User: What is the target, and which part of it does the binder address?

Reply: It is a plasmid stabilization system protein from Methanomicrobiales, possibly just one domain of it. The site is largely helical, with hydrophobic, basic and acidic side chains, and takes in a stretch near the N-terminus.

User: The binder is a nanobody, and both chains are numbered sequentially.

Target: MPYEILIPRHVERQIRKIPKKTVSRILDDLEGFADCPDYQRYDVRRIVGSPKTAPRYRMRSGNYRVIFFILHDRLVIEVISIRRKKTGMEY

Starting binder: EVQLQESGGGLVQAGGSLRLSCAASGRGTNSYNIGWFRQAPGKEREFVAEIVLLLGDTYYADSVKGRFTISRDNAKNTVYLQMNSLKPEDTAVYYCAARRYTAKSYRYWGQGTQVTVSS

Computed backbone of the complex, before any changes:
């Protein structure tokens, strides 16, 4: 079943700082995952150390990382942040 | 693929108000801009208003600024056009349309809804 993507205001502010074509690619990847969640295909991993009751996930899209919750009971992917990875700060 | 369905058109007296709705269905609606266009008999279709669904930014034709307001329902994929202080020259078929966030042109169109403003 497809998931809806929730983008809160603080993430909207982050998006304004990202080039338009890059935002489009990130959304295409996120929407693809939301339609048919395939963690390997979309480079999605659970973040180590995140609480088991509220696990956080990371999707890599080019030079950006999308951090989100997956709310299975509501069929919602709630975006927490979109950040550009930096040289020497990548994991 | 997005599909669009307009509603809310009708007959209204000059100076009156009307609210049009555009229901957008399909995958990935966050990545679309939704616009309203209108076409009066014998005239070319003209831009009225647009909302960027992703960010909420709005844009208006000069002829409707201050009278029309475009908005969205964040919980649903519905876009509204609130039309106030209506004039007979606002009489037209109103279409909602969608374009992808990065696209220059509107690819998806609704069937249109008639708005008639009587003097």
């Amino acid at each position: 079943m497809p998931y809806e993507i929730l983008i809160p205001r603080h993430v909207e502010r982050q998006i304004r700082k990202i080039p338009k074509k890059t935002v489009s690619r990130i959304l295409d990847d996120l929407e693809g995952f939301a339609d048919c969640p395939d963690y390997q295909r979309y480079d999605v991993r659970r973040i180590v150390g995140s609480p088991k009751t509220a696990p956080r996930y990371r999707m890599r899209s080019g030079n950006y990382r999308v951090i989100f919750f997956i709310l299975h009971d509501r069929l919602v992917i709630e975006v927490i942040s979109i950040r550009r990875k930096k040289t020497g700060m990548e994991y | 693929e997005v599909q669009l369905q307009e509603s809310g058109g009708g007959l209204v007296q000059a100076g009156g108000s009307l609210r049009l709705s555009c229901a957008a269905s399909g995958r990935g609606t966050n990545s679309y801009n939704i616009g309203w266009f209108r076409q009066a008999p014998g005239k070319e279709r003209e831009f009225v208003a647009e909302i960027v669904l992703l960010l909420g930014d709005t844009y208006y034709a000069d002829s409707v600024k201050g009278r029309f307001t475009i908005s969205r329902d964040n919980a649903k994929n519905t876009v509204y056009l609130q039309m106030n202080s209506l004039k007979p020259e606002d009489t037209a078929v109103y279409y909602c349309a969608a374009r992808r966030y990065t696209a220059k042109s509107y690819r998806y169109w609704g069937q249109g809804t008639q708005v008639t403003v009587s003097s």

How do they meet?

Reply: All structures and binding verdicts here are computed, and none has been checked by experiment. In the binder's CDR1, R27 forms a salt bridge with target D35. In CDR2, L54 lies against target I15 and L27, L55 against target E12, I15 and R16, and D57 pairs with that R16. Framework R72 pairs with target E12. In CDR3, Y101 covers target K20 and V23, and T102 also meets that lysine. Each variant carries binder mutations and is compared with its parent, the best design so far.

User: What does S31N+Y101W do?

Reply: It is predicted to be highly advantageous and becomes the parent. Binder S31 only grazes target L27 and E31, whereas the longer asparagine hydrogen-bonds to target S24 and D28 and rests against L27. Binder R100 also gains a hydrogen bond to target S24. W101 keeps the tyrosine's partners, so the new polar bonds are a plausible cause, though neither mutation is isolated.

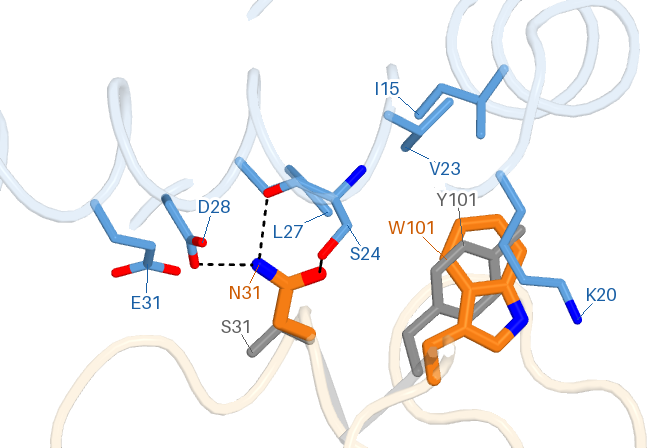
S31N+Y101W near target K20, V23, S24 and D28, with old side chains gray, new ones orange and target residues blue. In every panel, a dashed line is a polar contact in that particular model; the text follows the consensus of the predictions, so the two can differ.

User: And N30I+L55I?

Reply: Predicted binding is much weaker. Binder position 30 makes only glancing contact with either residue. I55 keeps target I15 and R16 but loses E12, perhaps because isoleucine branches closer to the backbone. Binder W101 gains target I15, yet the parent stays.

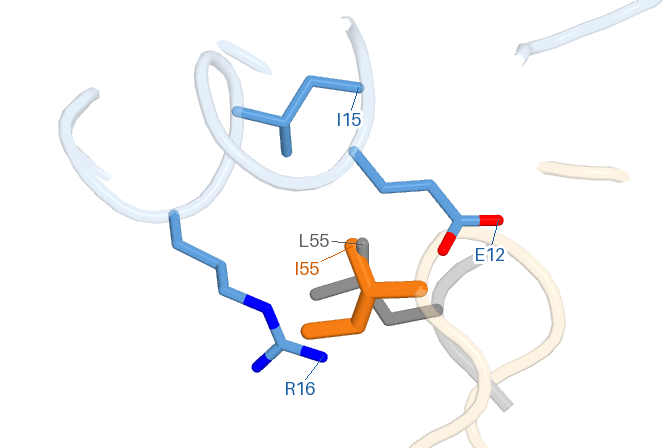
L55I beside target E12, I15 and R16.

User: How about G28R+N31R+T102S?

Reply: This is predicted to be advantageous, and all three are carried forward. Where glycine offered almost nothing, binder R28 forms salt bridges with target E4 and D35 and hydrogen-bonds to the Y3 backbone. Binder R31 keeps the bond to target S24's backbone and pairs with D28 and E31. Binder S102 bonds to target S24, while R100 loses its bond there. Arginines plausibly suit this acidic patch.

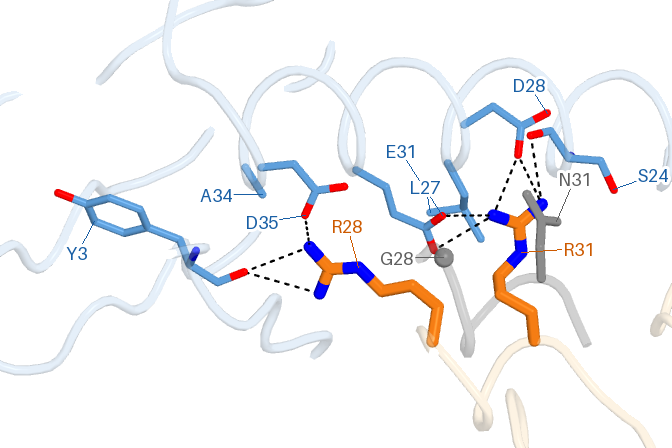
N31R+G28R among target Y3, S24, D28, E31 and D35.

User: What happens with L54F+L55F?

Reply: The prediction is much weaker binding, so both leucines stay. Binder F54 adds target I7 and I15 to the leucine's contact with L27, but F55 loses target E12 and keeps only R16. The rings may be too bulky to sit well against this face.

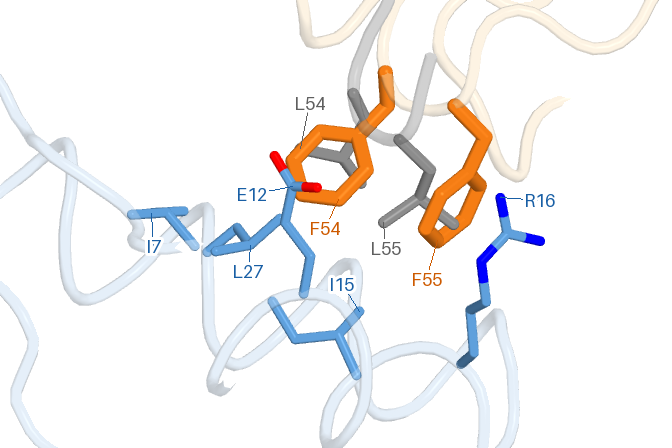
L54F+L55F with target I7, E12, I15, R16 and L27.

User: And L55V+D57Y?

Reply: That variant is predicted to be very damaging. The pose shifts, with binder V55 moving to target I15 and L27, and Y57 trading the R16 salt bridge for target I15, K20 and V23. Binder R27 and R28 both lose target D35. The new hydrophobic contacts apparently cannot replace the charge pairs.

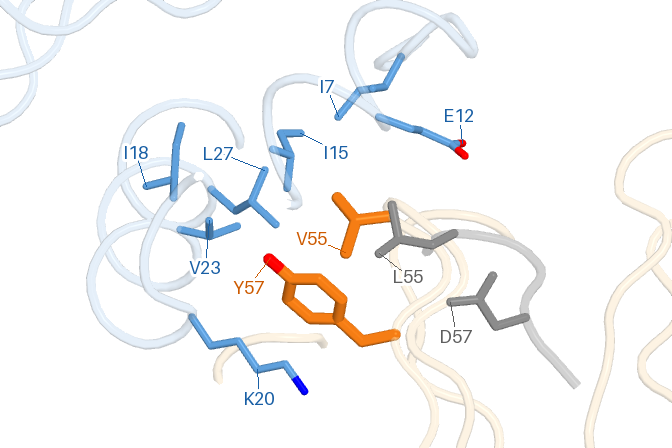
L55V+D57Y near target I15, K20, V23 and L27.

User: What about R100S+S102G?

Reply: Predicted binding becomes far weaker. In the parent, binder R100 pairs with target D28, while serine there holds no lasting contact. G102 has no hydroxyl for target S24 and only brushes K20. CDR3 thus gives up two polar links, a likely explanation.

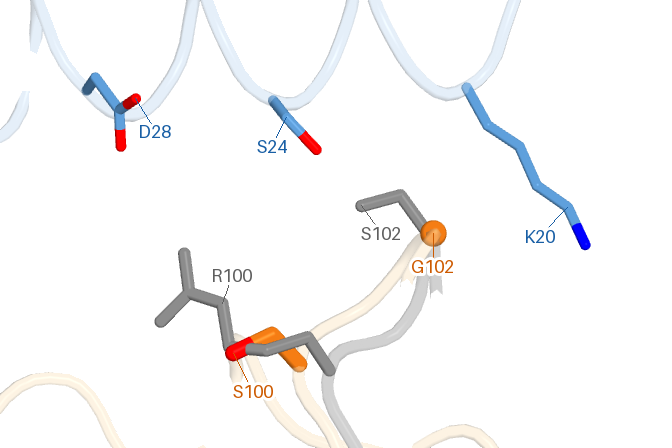
S102G+R100S opposite target K20, S24 and D28.

User: How does R28I+R31S+D57T fare?

Reply: It is predicted to be severely damaging. No reliable complex emerges, so new contacts cannot be described. The replaced residues supplied salt bridges to target E4, R16, D28, E31 and D35, which neutral side chains cannot form.

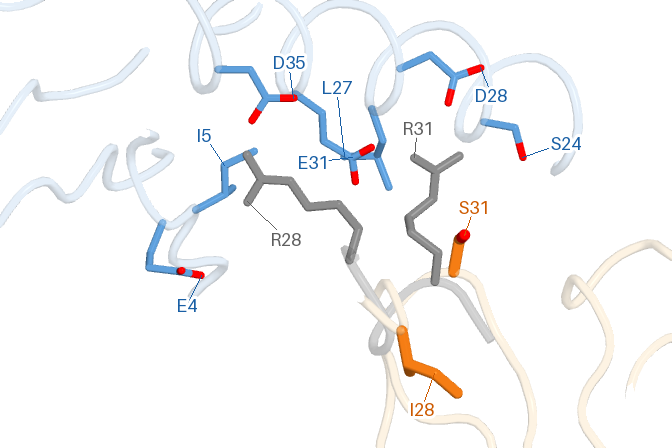
R31S+R28I laid onto the parent's pose, near target E4, D28, E31 and D35.

User: And R28K+L55G+D57E?

Reply: Much weaker binding is predicted, with the binder's placement uncertain. The charges are conserved, but lysine has fewer hydrogen-bond donors than arginine, glutamate is longer than aspartate, and glycine leaves no side chain against target E12 and R16. Any of these could matter.

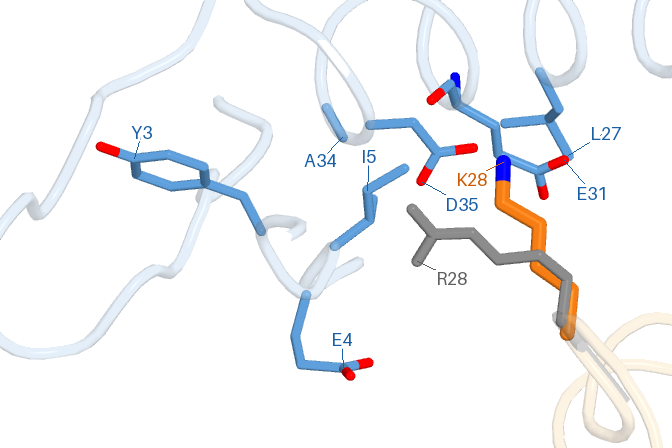
R28K laid onto the parent's pose, beside target Y3, E4, E31 and D35.

User: What comes of R31M+L55Y?

Reply: The pair is predicted to be strongly damaging. Binder M31 lies against target I5, I7, L27 and E31, but forfeits arginine's salt bridges and its bond to the S24 backbone. Y55 keeps the leucine's partners and adds target I15. Losing the polar links may outweigh the extra packing.

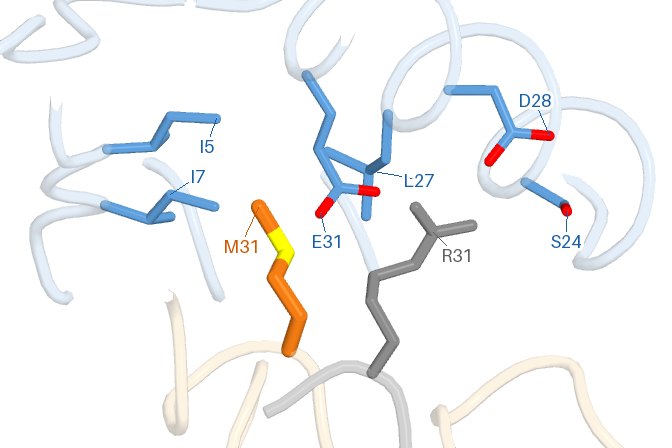
R31M among target I5, I7, L27, D28 and E31.

User: And L54F+S102N?

Reply: Predicted binding is far weaker than the parent's. Binder F54 again reaches target I7, I15 and L27. N102 still hydrogen-bonds to target S24 but leaves K20, and binder R31 loses its bond to the S24 backbone. Both F54 variants fare poorly, which suggests the ring fits badly without proving it.

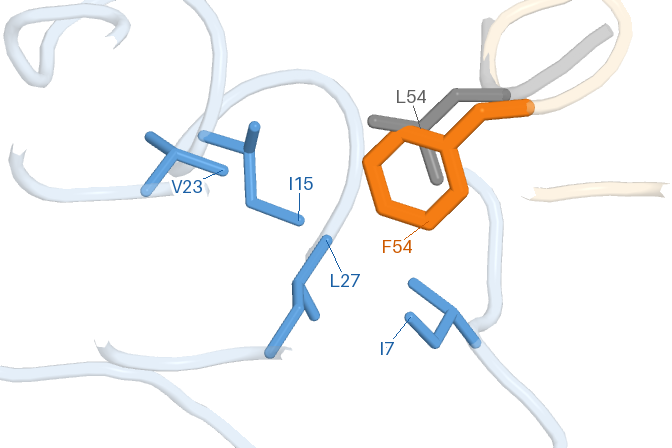
L54F with target I7, I15, V23 and L27.

User: What does L54R+R100S give?

Reply: It is predicted to be very damaging, and the model finds no convincing arrangement. A charge replaces the binder leucine that faced hydrophobic target L27, and the salt bridge to target D28 is removed. Both are plausible costs.

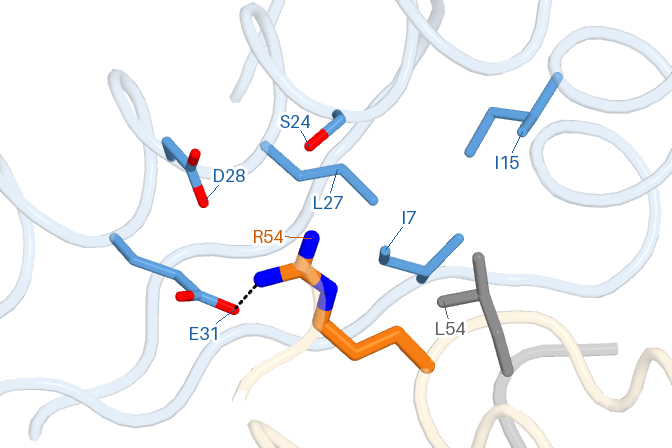
L54R laid onto the parent's pose, near target I7, I15 and L27.

User: How about R28H+S102Y?

Reply: Predicted binding is weaker, so the parent stands. Binder H28 hydrogen-bonds to target D35 but lacks arginine's salt bridges, while binder R27 takes over target Y3 and E4, perhaps cushioning the loss. Y102 lies along target K20 and K21 without bonding to S24, and binder L54 loses target L27.

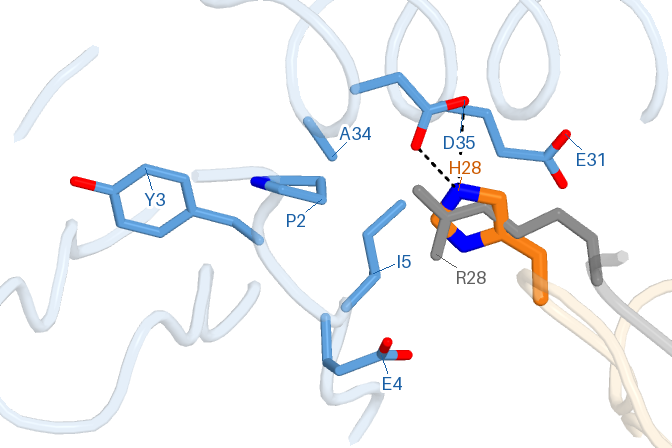
R28H near target Y3, E4, I5, E31 and D35.

User: And T29L+W101Y?

Reply: Stronger binding is predicted, making this the new parent. Binder position 29 has no steady hold on the target before or after. Y101 keeps target K20 and V23 but gives up I15, which binder L55 now touches. These contacts do not clearly explain the gain, though it does suggest tryptophan is unnecessary at 101.

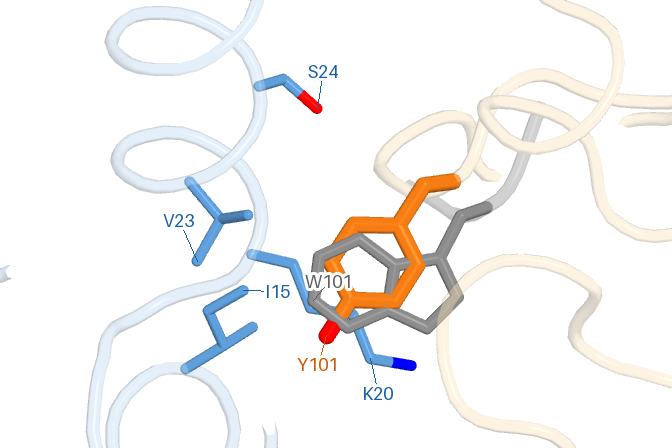
W101Y beside target I15, K20, V23 and S24.

User: What about D57L+Y101H?

Reply: This is predicted to be highly damaging. The binder adopts a different pose, with L57 against target I15 and V23 instead of paired with R16. H101 leaves target K20 and V23 for S24 and L27. As with D57Y, losing the aspartate accompanies a move, hinting that it helps orient the binder.

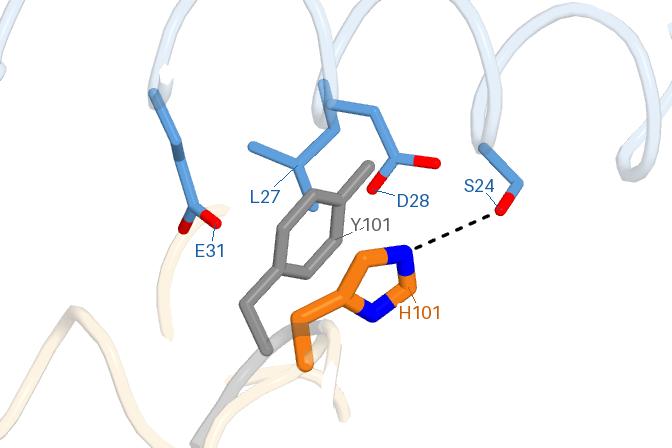
Y101H near target S24, L27, D28 and E31, with the old binder laid onto the new pose.

User: And R27K+S102F?

Reply: Binding is predicted to be weaker. Binder K27 preserves the salt bridge to target D35. F102 touches target K20 and S24, but loses K21 and cannot make serine's hydrogen bond. That is the more visible loss, although the lysine may contribute.

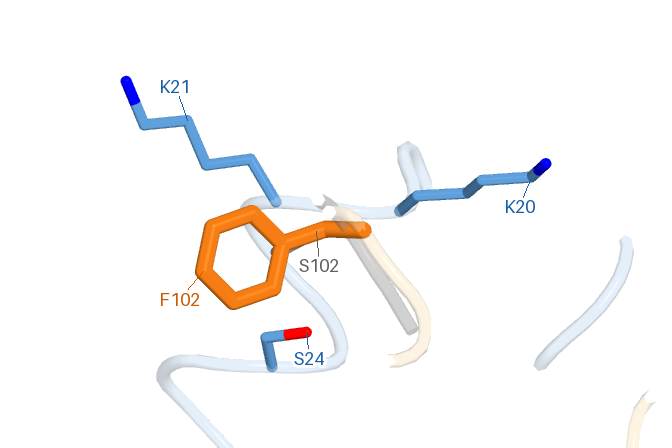
S102F beside target K20, K21 and S24.

User: How does L54K+R100I+Y101F do?

Reply: It is predicted to be severely damaging and yields no dependable binding geometry. As with L54R+R100S, it puts a charge where the parent meets target L27 and removes a partner of target D28. The effect of losing the hydroxyl at binder 101 cannot be separated out.

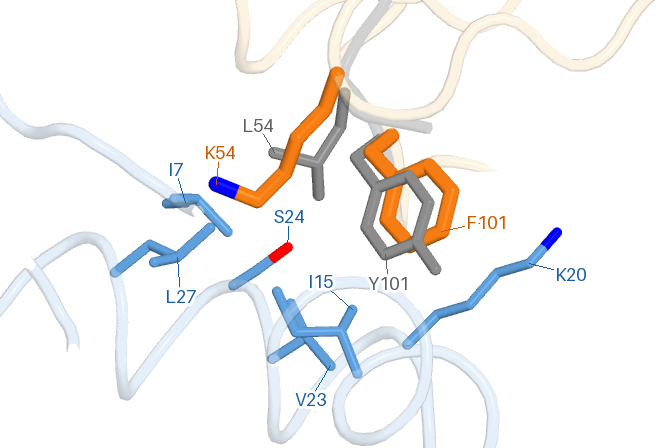
L54K+Y101F laid onto the parent's pose, near target I15, K20, V23 and L27.

User: And R28G+L29I+R31S?

Reply: Predicted binding is much weaker. In a changed pose, binder G28 skims target I5 and L6, S31 meets target I7, and position 29 still has no stable contact. The arginines' links to target D28, E31 and D35 vanish, suggesting that they help hold CDR1 in place.

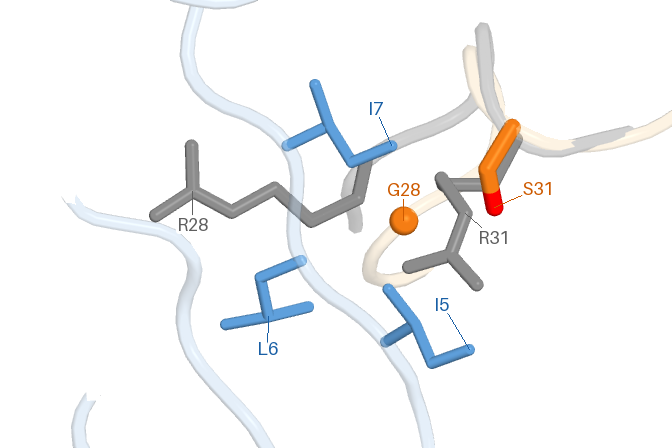
R31S+R28G near target I5, L6 and I7, with the old binder laid onto the new pose.

User: What happens with R28T+S102R?

Reply: The variant is predicted to be very damaging, with no trustworthy pose. Threonine cannot reproduce binder R28's salt bridge to target D35. Arginine at 102 would also sit near target K20 and K21, where like charges may repel.

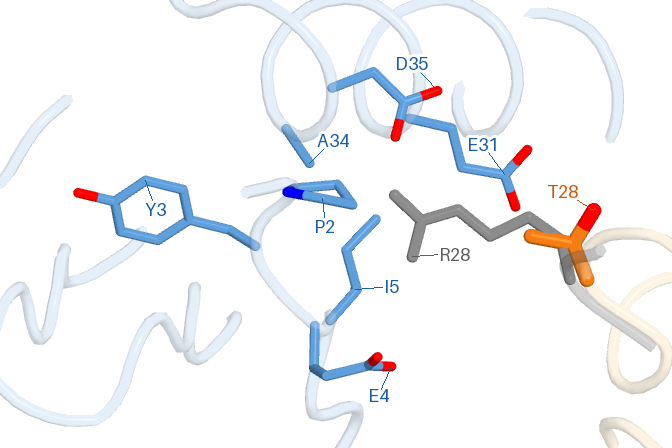
R28T laid onto the parent's pose, near target Y3, E31 and D35.

User: And R31N+R100N+Y101Q?

Reply: Far weaker binding is predicted. Binder N31 hydrogen-bonds to target S24 and D28, and N100 to S24, but both arginines' salt bridges are gone. Q101 hardly reaches target K20 and V23, and binder R28 and S102 each lose a hydrogen bond. N31 belonged to an earlier gain, but there it replaced serine rather than arginine.

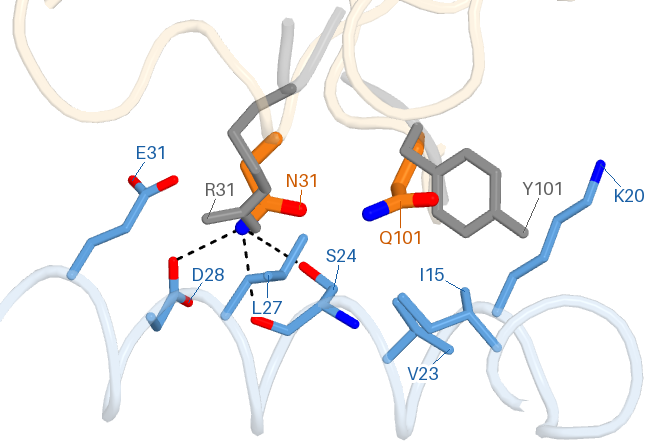
R31N+Y101Q among target K20, V23, S24, D28 and E31.

User: Which design comes out best overall?

Reply: The parent produced by T29L+W101Y. Relative to the start it carries G28R+T29L+S31R+T102S, with tyrosine restored at 101. Its predicted binding is much stronger, and its interface is modelled with confidence.

Final binder: EVQLQESGGGLVQAGGSLRLSCAASGRRLNRYNIGWFRQAPGKEREFVAEIVLLLGDTYYADSVKGRFTISRDNAKNTVYLQMNSLKPEDTAVYYCAARRYSAKSYRYWGQGTQVTVSS

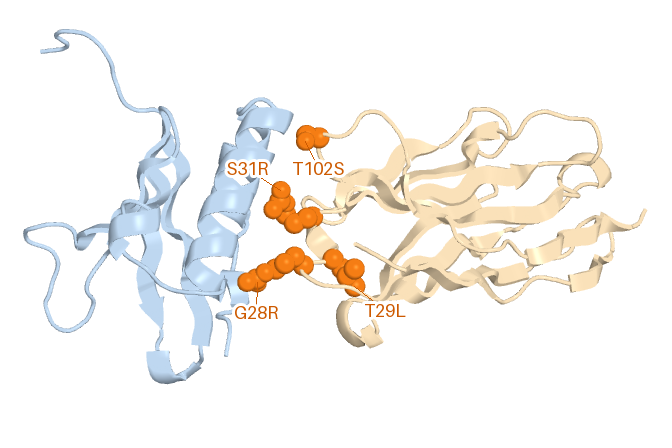
The whole final complex, with the target pale blue, the binder pale orange and side chains that differ from the start as orange spheres.

User: So what does this target want from a binder?

Reply: The predictions favor matched charges around a modest hydrophobic contact, although mutations always come in groups, so individual preferences are inferred. Arginines at binder 27, 28, 31 and 100 meet the acidic patch of target D28, E31 and D35, and those at 28 and 31 also bond to the target backbone. Aspartate at binder 57 complements target R16.

Leucines at binder 54 and 55 suit target L27, I15 and the neighboring E12 and R16 side chains. An aromatic ring at binder 101, tyrosine in the best design, covers target K20 and V23, and a small serine at 102 bonds to target S24. Binder L29 is retained without a clear interface role.

The predictions disfavor neutralizing the salt-bridging residues, putting a positive charge at binder 54, swapping either leucine for a ring, or placing bulky side chains at 102. Extra hydrophobic contact does not appear to repay the loss of a charge pair.